Researcher: A tryptophan sits on one of the strands of our target, small ribosomal subunit protein bS6, in a site that mixes hydrophobic and charged side chains. The binder is a nanobody, numbered sequentially rather than by an antibody scheme.

Target: MRKYEVMYIIRPNIDEESKKAVIERFNNVLTSNGAEITGTKDWGKRRLAYEINDFRDGFYQIVNVQSDAAAVQEFDRLAKISDDIIRHIVVKEEE

Starting design: QVQLVESGGGLVQPGRSLRLSCAASGYTGTIYWMAWYRQAPGKQRELVASIDYDGNTNYADSVKGRFTISRDNGKNTVYLQMNSLKPEDTAVYYCNVNDEGYWGQGTQVTVSS

Computed backbone of the complex, before any changes:
């Protein structure tokens, strides 16, 4: 098992209840695939480094996990097809 | 505290090249984005190029094909290779990390005959 950090950005035109549901959904994707969530951080609403079509900002979430690669691969697959996730980055932590 | 130090600017003739660098020190955590902005006198600061942790890049239309952004994740350093410089590229160039509101002093680029 390895340490990973997952950063993802939720679309800005989302109400608070729906945003919470997205966060819960993607946490469950990780835990259902064998990950242990070791920390989370809500960075709040931030501007994007560049405009992505209809979006100039979004809600940043950071999740630290300990898992096999399978959990982060499934997160990656589902995030890519989600209408609510506009960007995500998976960082494999050294050590 | 976080410090951003830009370097590599100068006075050059049109058609020449410069390479900018920016080191981010004192930053704790992962730098997911690094970017170059520029600001010419009397104008608003504009995004020039950005690069994410995975190496995906984005460029302003005015610099596409001439400028190349790159990064060294191990040193928290971002670079801008600026080829075929034009007078319109004259500005103070700033780097930025994670779209945070901290800015360094910038580095002046002047392209003039």
């Amino acid at each position: 098992m390895r340490k990973y950090e997952v950063m993802y950005i939720i679309r800005p035109n989302i109400d608070e209840e729906s945003k919470k549901a997205v966060i819960e959904r993607f946490n469950n994707v990780l835990t259902s695939n064998g990950a242990e969530i070791t920390g989370t951080k809500d960075w709040g609403k931030r501007r994007l480094a560049y405009e992505i079509n209809d979006f100039r900002d979004g809600f940043y979430q950071i999740v630290n996990v300990q898992s096999d690669a399978a959990a982060v691969q499934e997160f990656d697959r589902l995030a890519k097809i989600s209408d609510d996730i506009i960007r995500h980055i998976v960082v494999k932590e050294e050590e | 505290q976080v410090q951003l130090v830009e370097s590599g600017g100068g006075l050059v003739q049109p058609g020449r090249s410069l390479r900018l660098s920016c080191a981010a020190s004192g930053y704790t955590g992962t730098i997911y984005w690094m970017a170059w902005y520029r600001q010419a006198p009397g104008k608003q600061r504009e995004l020039v190029a950005s690069i994410d942790y995975d190496g995906n890049t984005n460029y302003a239309d005015s610099v596409k094909g001439r400028f190349t952004i790159s990064r060294d994740n191990g040193k928290n350093t971002v670079y801008l290779q600026m080829n075929s410089l034009k007078p319109e590229d004259t500005a103070v160039y700033y780097c930025n990390v994670n779209d945070e509101g901290y800015w360094g002093q910038g580095t002046q680029v002047t392209v003039s005959s």

Modeller: That is the target's Trp43, which meets the binder's Tyr32 and Asn98. Every structure and binding effect here is a prediction, presumably a reasonable guess, and none is measured.

Researcher: Is W33I with D52W predicted to give a stronger binder, a weaker binder or no change?

Modeller: Stronger, so this mutant becomes the running best. In CDR2, Asp52 has a salt bridge to the target's Arg87, whereas Trp52 packs against Met7, Leu48, Tyr60, Arg87 and Ile89. In CDR1, Ile33 only grazes the target's Ala49, giving up the old tryptophan's packing and its hydrogen bond to Tyr60. The pose shifts. Broader hydrophobic contact may outweigh the losses, but neither mutation is isolated.

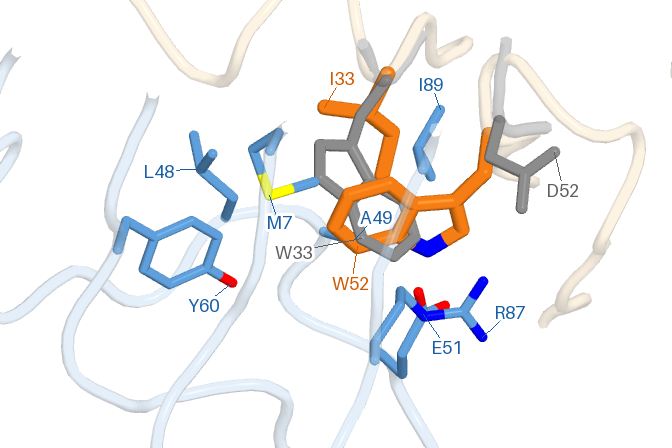
D52W and W33I near the target's Met7, Ala49, Tyr60 and Arg87, with old side chains gray, new ones orange and target residues blue. Each close-up shows one of several predicted models, with close polar atoms joined by dashes; the text follows the consensus of the predictions, so the two can differ.

Researcher: Is N98L with E100K predicted to be better, worse or the same as the running best?

Modeller: Worse. In CDR3, Leu98 rests on the target's Ala49, losing asparagine's packing on Trp43 and backbone hydrogen bond to Arg46 as the pose moves. Position 100 goes from brushing the target's Arg46 to brushing Trp43, and a lysine may be unwelcome near that arginine.

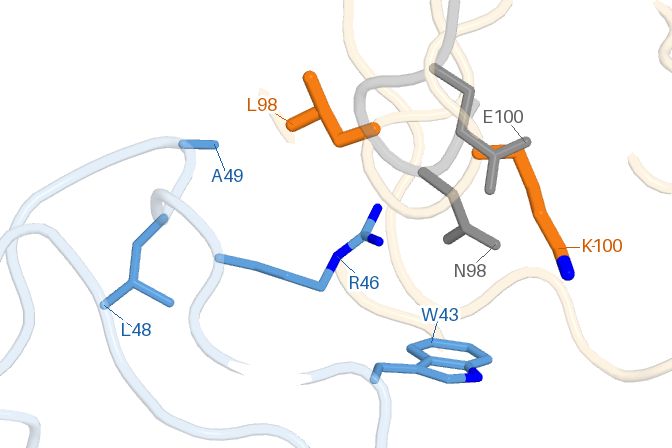
N98L and E100K with the target's Trp43, Arg46, Leu48 and Ala49.

Researcher: Does the predicted binding improve with G29E and N98Q?

Modeller: Yes, and both carry forward. Gly29 in CDR1 has no stable contact, while Glu29 packs on the target's Lys41 and Trp43, forming a salt bridge with the first and a hydrogen bond with the second. Gln98 stays on Trp43 without the backbone bond to Arg46. The pose adjusts, and the binder's Trp52 gains a hydrogen bond to the target's Tyr50.

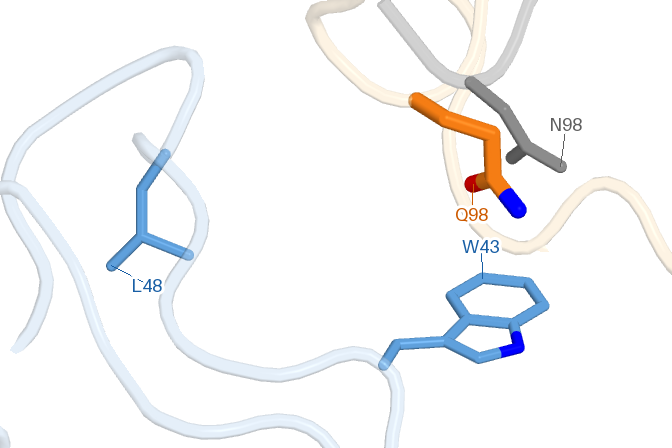
N98Q with the target's Trp43 and Leu48.

Researcher: Where do the predictions put W52L: stronger, weaker or unchanged?

Modeller: Much weaker. Leucine touches the target's Tyr50, Arg87 and Ile89, but misses Met7 and Ile9 and cannot hydrogen bond to Tyr50. New contacts elsewhere do not compensate, suggesting that the indole's reach and its NH matter.

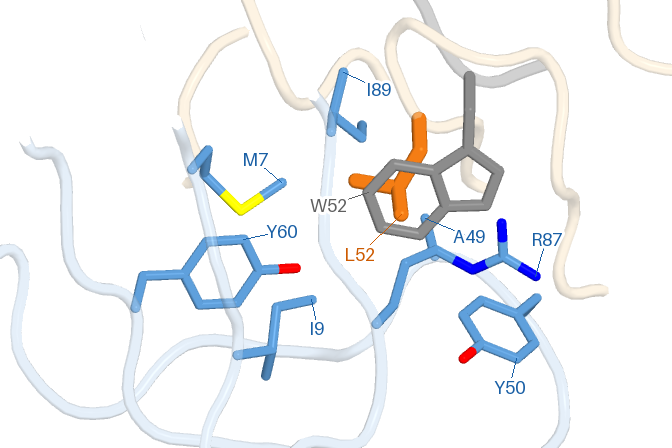
W52L among the target's Met7, Ile9, Tyr50, Arg87 and Ile89.

Researcher: How is N58G with E100Y expected to compare with the running best?

Modeller: Far worse. Gly58 in CDR2 loses most of asparagine's contact with the target's Tyr50. Tyr100 finds no lasting partner, where glutamate pairs with the target's Arg46. The binder's Trp52 also loses its hydrogen bond, so several losses could contribute.

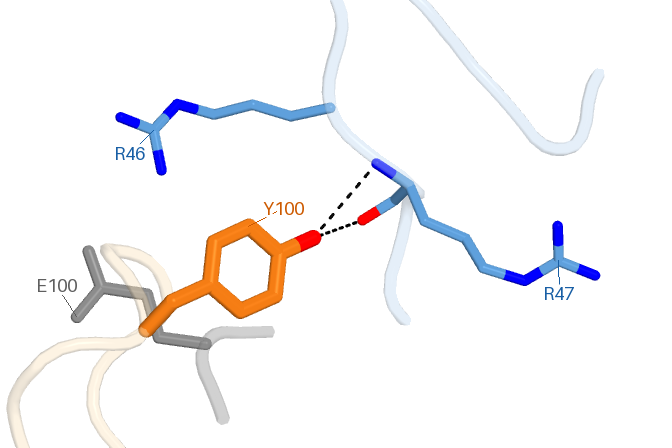
E100Y with the target's Arg46 and Arg47.

Researcher: Should Y32T with S50A bind better?

Modeller: No, the prediction is far worse. Tyr32 in CDR1 hydrogen bonds to the target's Glu5 and packs against Met7, Trp43 and Ile62, while Ser50 in CDR2 touches the target's Tyr50. With both shortened, the mutant has no reliable placement, so I cannot describe new contacts.

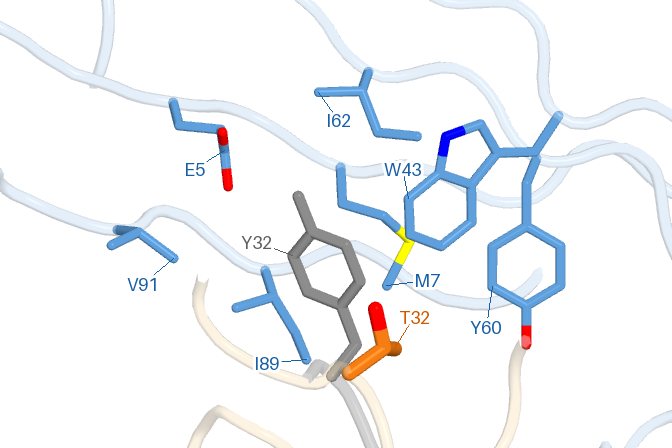
Y32T laid onto the earlier design's pose, near the target's Glu5, Met7, Trp43 and Ile62.

Researcher: Is the forecast for Y32D with Y53H stronger, weaker or unchanged?

Modeller: Much weaker, and the pose is uncertain. Aspartate would put a negative charge near the target's Glu5. Histidine would offer a more polar ring where Tyr53 in CDR2 lies on the target's Ile89 and Val91. Either could hurt.

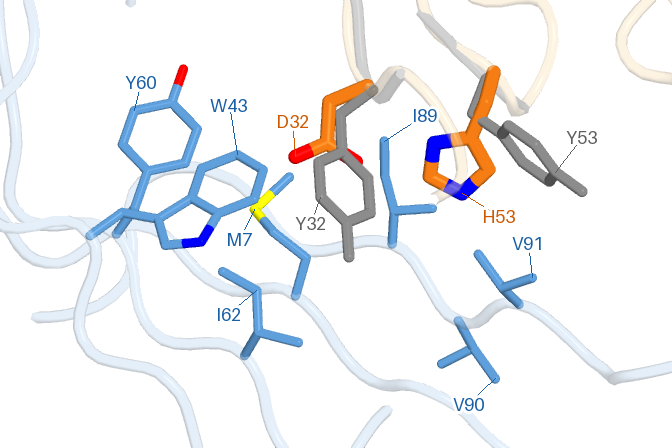
Y32D and Y53H laid onto the earlier design's pose, near the target's Met7, Trp43, Ile89 and Val91.

Researcher: Is Y32M predicted to be better, worse or the same?

Modeller: Far worse. This mutation alone leaves no trustworthy pose. Methionine is hydrophobic, but lacks the flat ring that meets the target's Trp43 and the hydroxyl that can bond to Glu5.

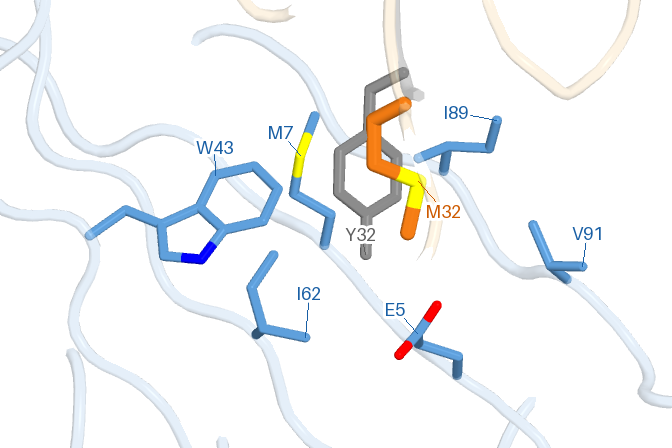
Y32M with the target's Glu5, Met7 and Trp43.

Researcher: Do E29F and Y32F improve the modelled binding?

Modeller: No, it is far worse. In a shifted pose, Phe32 packs widely, on the target's Glu5, Met7, Trp43, Ile62, Ile89 and Val91, but tyrosine's hydrogen bond is gone. Phe29 keeps contact with Trp43 while losing its hydrogen bond and the Lys41 salt bridge. Packing apparently cannot replace these polar links, though their shares cannot be separated.

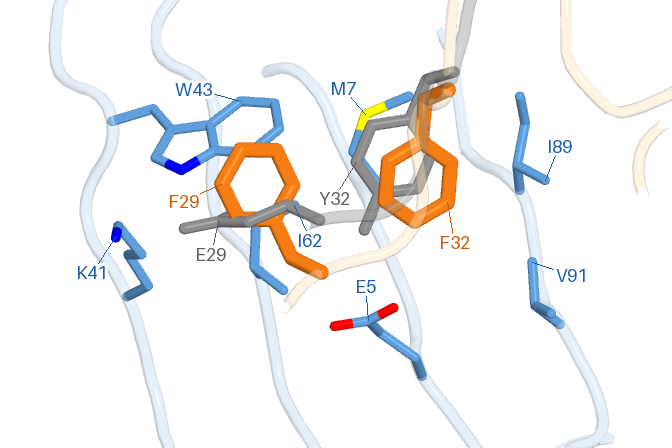
Y32F and E29F with the target's Glu5, Met7, Lys41 and Trp43.

Researcher: Would you predict a stronger, weaker or unchanged binder from Y32N?

Modeller: Much weaker, with no dependable pose. Asparagine can hydrogen bond, but is probably too short to reach the target's Glu5 while covering Met7 and Trp43.

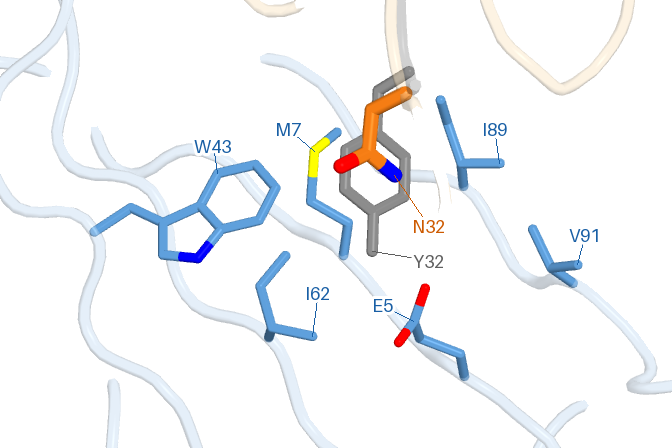
Y32N with the target's Glu5, Met7, Trp43 and Ile62.

Researcher: Against the running best, what is the prediction for Y32H with W52Y?

Modeller: Far worse, and the binder cannot be placed with confidence. Both positions keep a ring, but a smaller one, which may not span the same surface around the target's Met7.

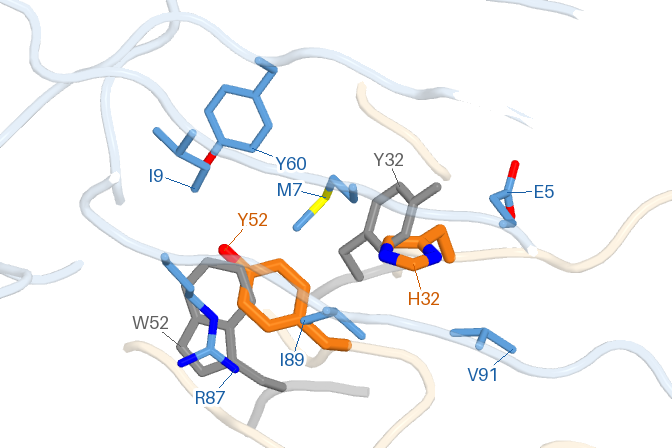
W52Y and Y32H with the target's Glu5, Met7, Ile9 and Arg87.

Researcher: Is binding expected to improve with Y32I?

Modeller: No, it is far worse, again without a credible pose. Branched isoleucine offers neither an aromatic face for the target's Trp43 nor a donor for Glu5, so hydrophobicity alone seems insufficient.

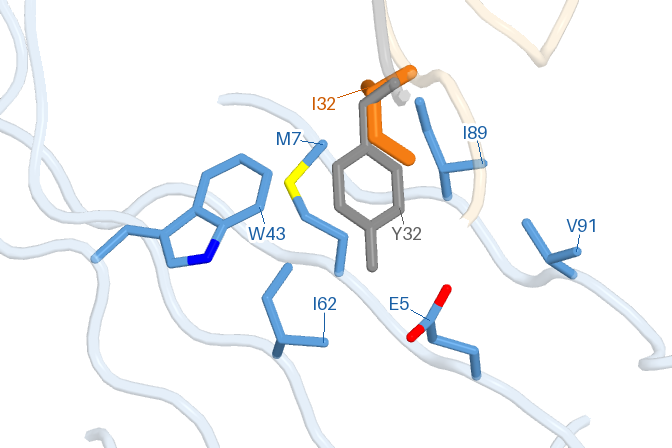
Y32I with the target's Glu5, Met7, Trp43 and Ile62.

Researcher: Does I33F with S50T come out stronger, weaker or unchanged in the predictions?

Modeller: Weaker. Phe33 packs on the target's Ala49 and Tyr50, which isoleucine only skims, and Thr50 keeps serine's contact with Tyr50. The binder's Tyr32 trades the target's Ile62 for Val91. These contacts do not readily explain the decline.

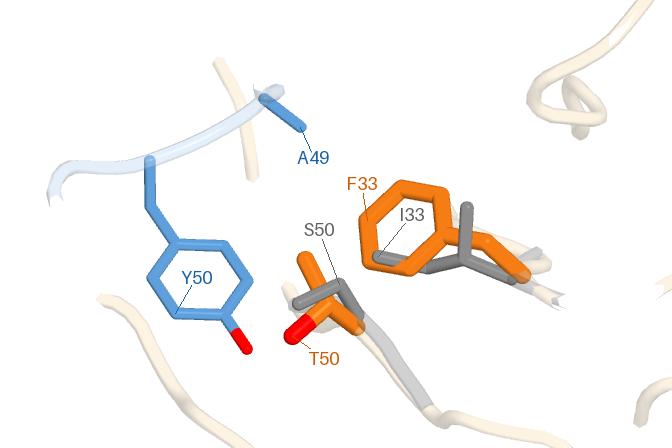
I33F and S50T with the target's Ala49 and Tyr50.

Researcher: Is S50P with G101A modelled as better, worse or the same?

Modeller: Better, making it the running best. Pro50 touches the target's Tyr50 as serine does, and position 101 in CDR3 has no steady contact either way. Both mutations restrict the backbone, which might help, but the contacts give no explanation.

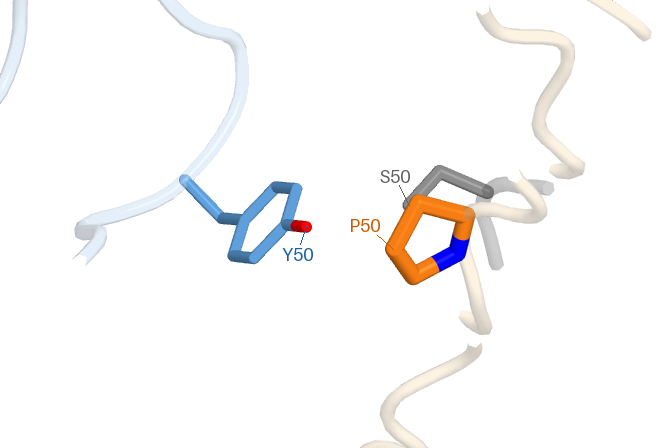
S50P with the target's Tyr50.

Researcher: Does P50R help the predicted binding?

Modeller: No, it is far worse. Arginine loses proline's packing on the target's Tyr50 and only brushes Leu48 and Phe55. The pose moves, and the binder's Trp52 and Asn56 lose hydrogen bonds to the target's Tyr50 and Arg87. A long, charged side chain seems a poor fit here.

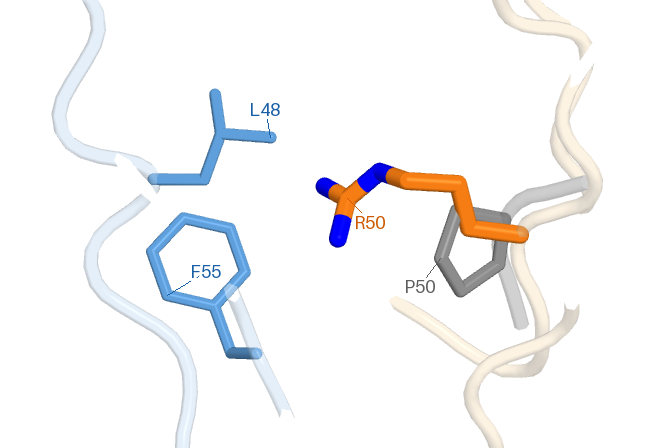
P50R near the target's Leu48 and Phe55, with the old binder laid onto the new pose.

Researcher: Is Q98N predicted to be stronger, weaker or unchanged?

Modeller: Stronger, so the original asparagine returns to the running best. At this stage both residues make a backbone hydrogen bond to the target's Arg46, leaving the gain unexplained. It hints that G29E drives the earlier improvement alongside N98Q, although the background differs.

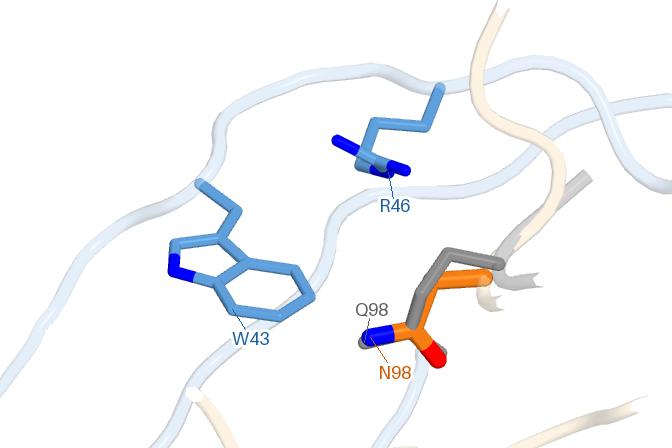
Q98N with the target's Trp43 and Arg46.

Researcher: How should Y53I compare with the running best?

Modeller: It is predicted to be better, and carries forward. Isoleucine keeps the target's Ile89, a fitting hydrophobic partner, but lets go of Val91. The binder's Tyr32 gains packing on the target's Glu5, and Glu29 on Lys41, though Glu29 also nears the like charge of Glu5 and other contacts lapse. The balance has no obvious single cause.

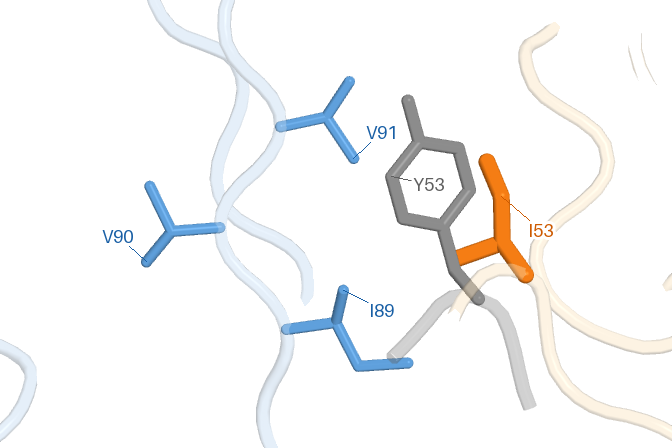
Y53I with the target's Ile89, Val90 and Val91.

Researcher: Does the binder do better in the predictions with W52M?

Modeller: No, far worse. Methionine retains the target's Arg87 and Ile89 but loses Met7 and Tyr50, including the hydrogen bond. As with leucine, a smaller side chain without a donor appears unable to bridge this surface.

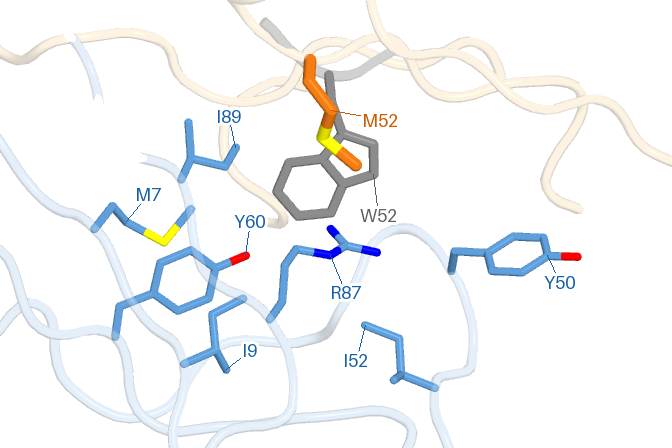
W52M with the target's Met7, Tyr50, Arg87 and Ile89.

Researcher: Is P50I with N98S expected to be stronger, weaker or unchanged?

Modeller: Much weaker. Ile50 leaves the target's Tyr50 and hardly reaches Ala49. Ser98 keeps the backbone bond to the target's Arg46 but loses asparagine's packing on Trp43, and the binder's Glu29 stops packing there too. Thinner cover on both aromatic residues may be the cost.

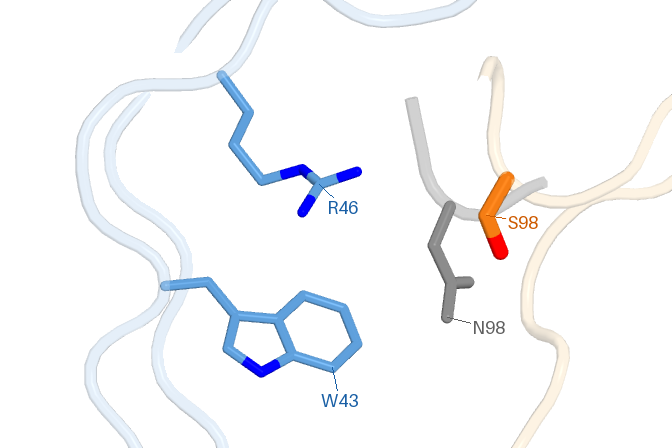
N98S with the target's Trp43 and Arg46.

Researcher: Which design is best overall?

Modeller: The one carrying G29E, W33I, S50P, D52W, Y53I and G101A. It is predicted to bind far better than the start, with a confidently modelled interface.

Final design: QVQLVESGGGLVQPGRSLRLSCAASGYTETIYIMAWYRQAPGKQRELVAPIWIDGNTNYADSVKGRFTISRDNGKNTVYLQMNSLKPEDTAVYYCNVNDEAYWGQGTQVTVSS

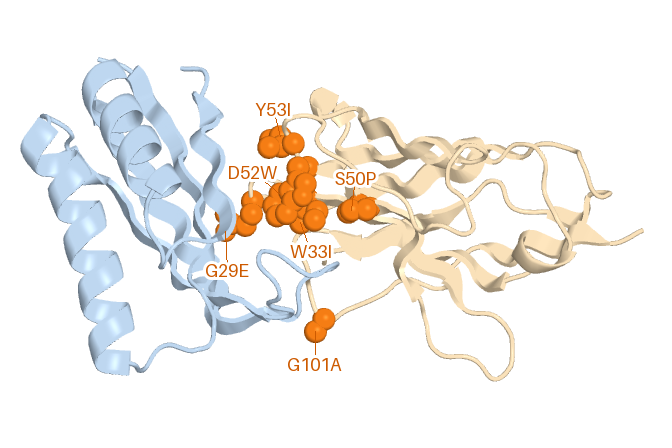
The final complex, with the target pale blue, the binder pale orange and side chains that differ from the start as orange spheres.

Researcher: What does this target want from a binder?

Modeller: The predictions favor two large aromatics that each combine packing with a hydrogen bond. The binder's Tyr32 covers the target's Met7, Trp43, Ile89 and Val91 and bonds to Glu5. Its Trp52 covers the target's Met7, Arg87 and Ile89 and bonds to Tyr50.

Around them, the favored design has a compact proline at 50 against the target's Tyr50, a hydrophobic isoleucine at 53 against Ile89, and asparagine at 98 against Trp43. Its acidic Glu29, Asp54 and Glu100 pair with the target's Lys41, Arg87 and Arg46, though their separate contributions are not isolated. Its Asp99 hydrogen bonds to the target's Tyr60 and the backbone of Ala49.

The predictions argue against replacing the binder's Tyr32 or Trp52, against arginine at 50 and, more tentatively, against removing the acids at 29 and 100. Extra hydrophobic contact is no guarantee of better predicted binding, especially when it costs a hydrogen bond or a salt bridge.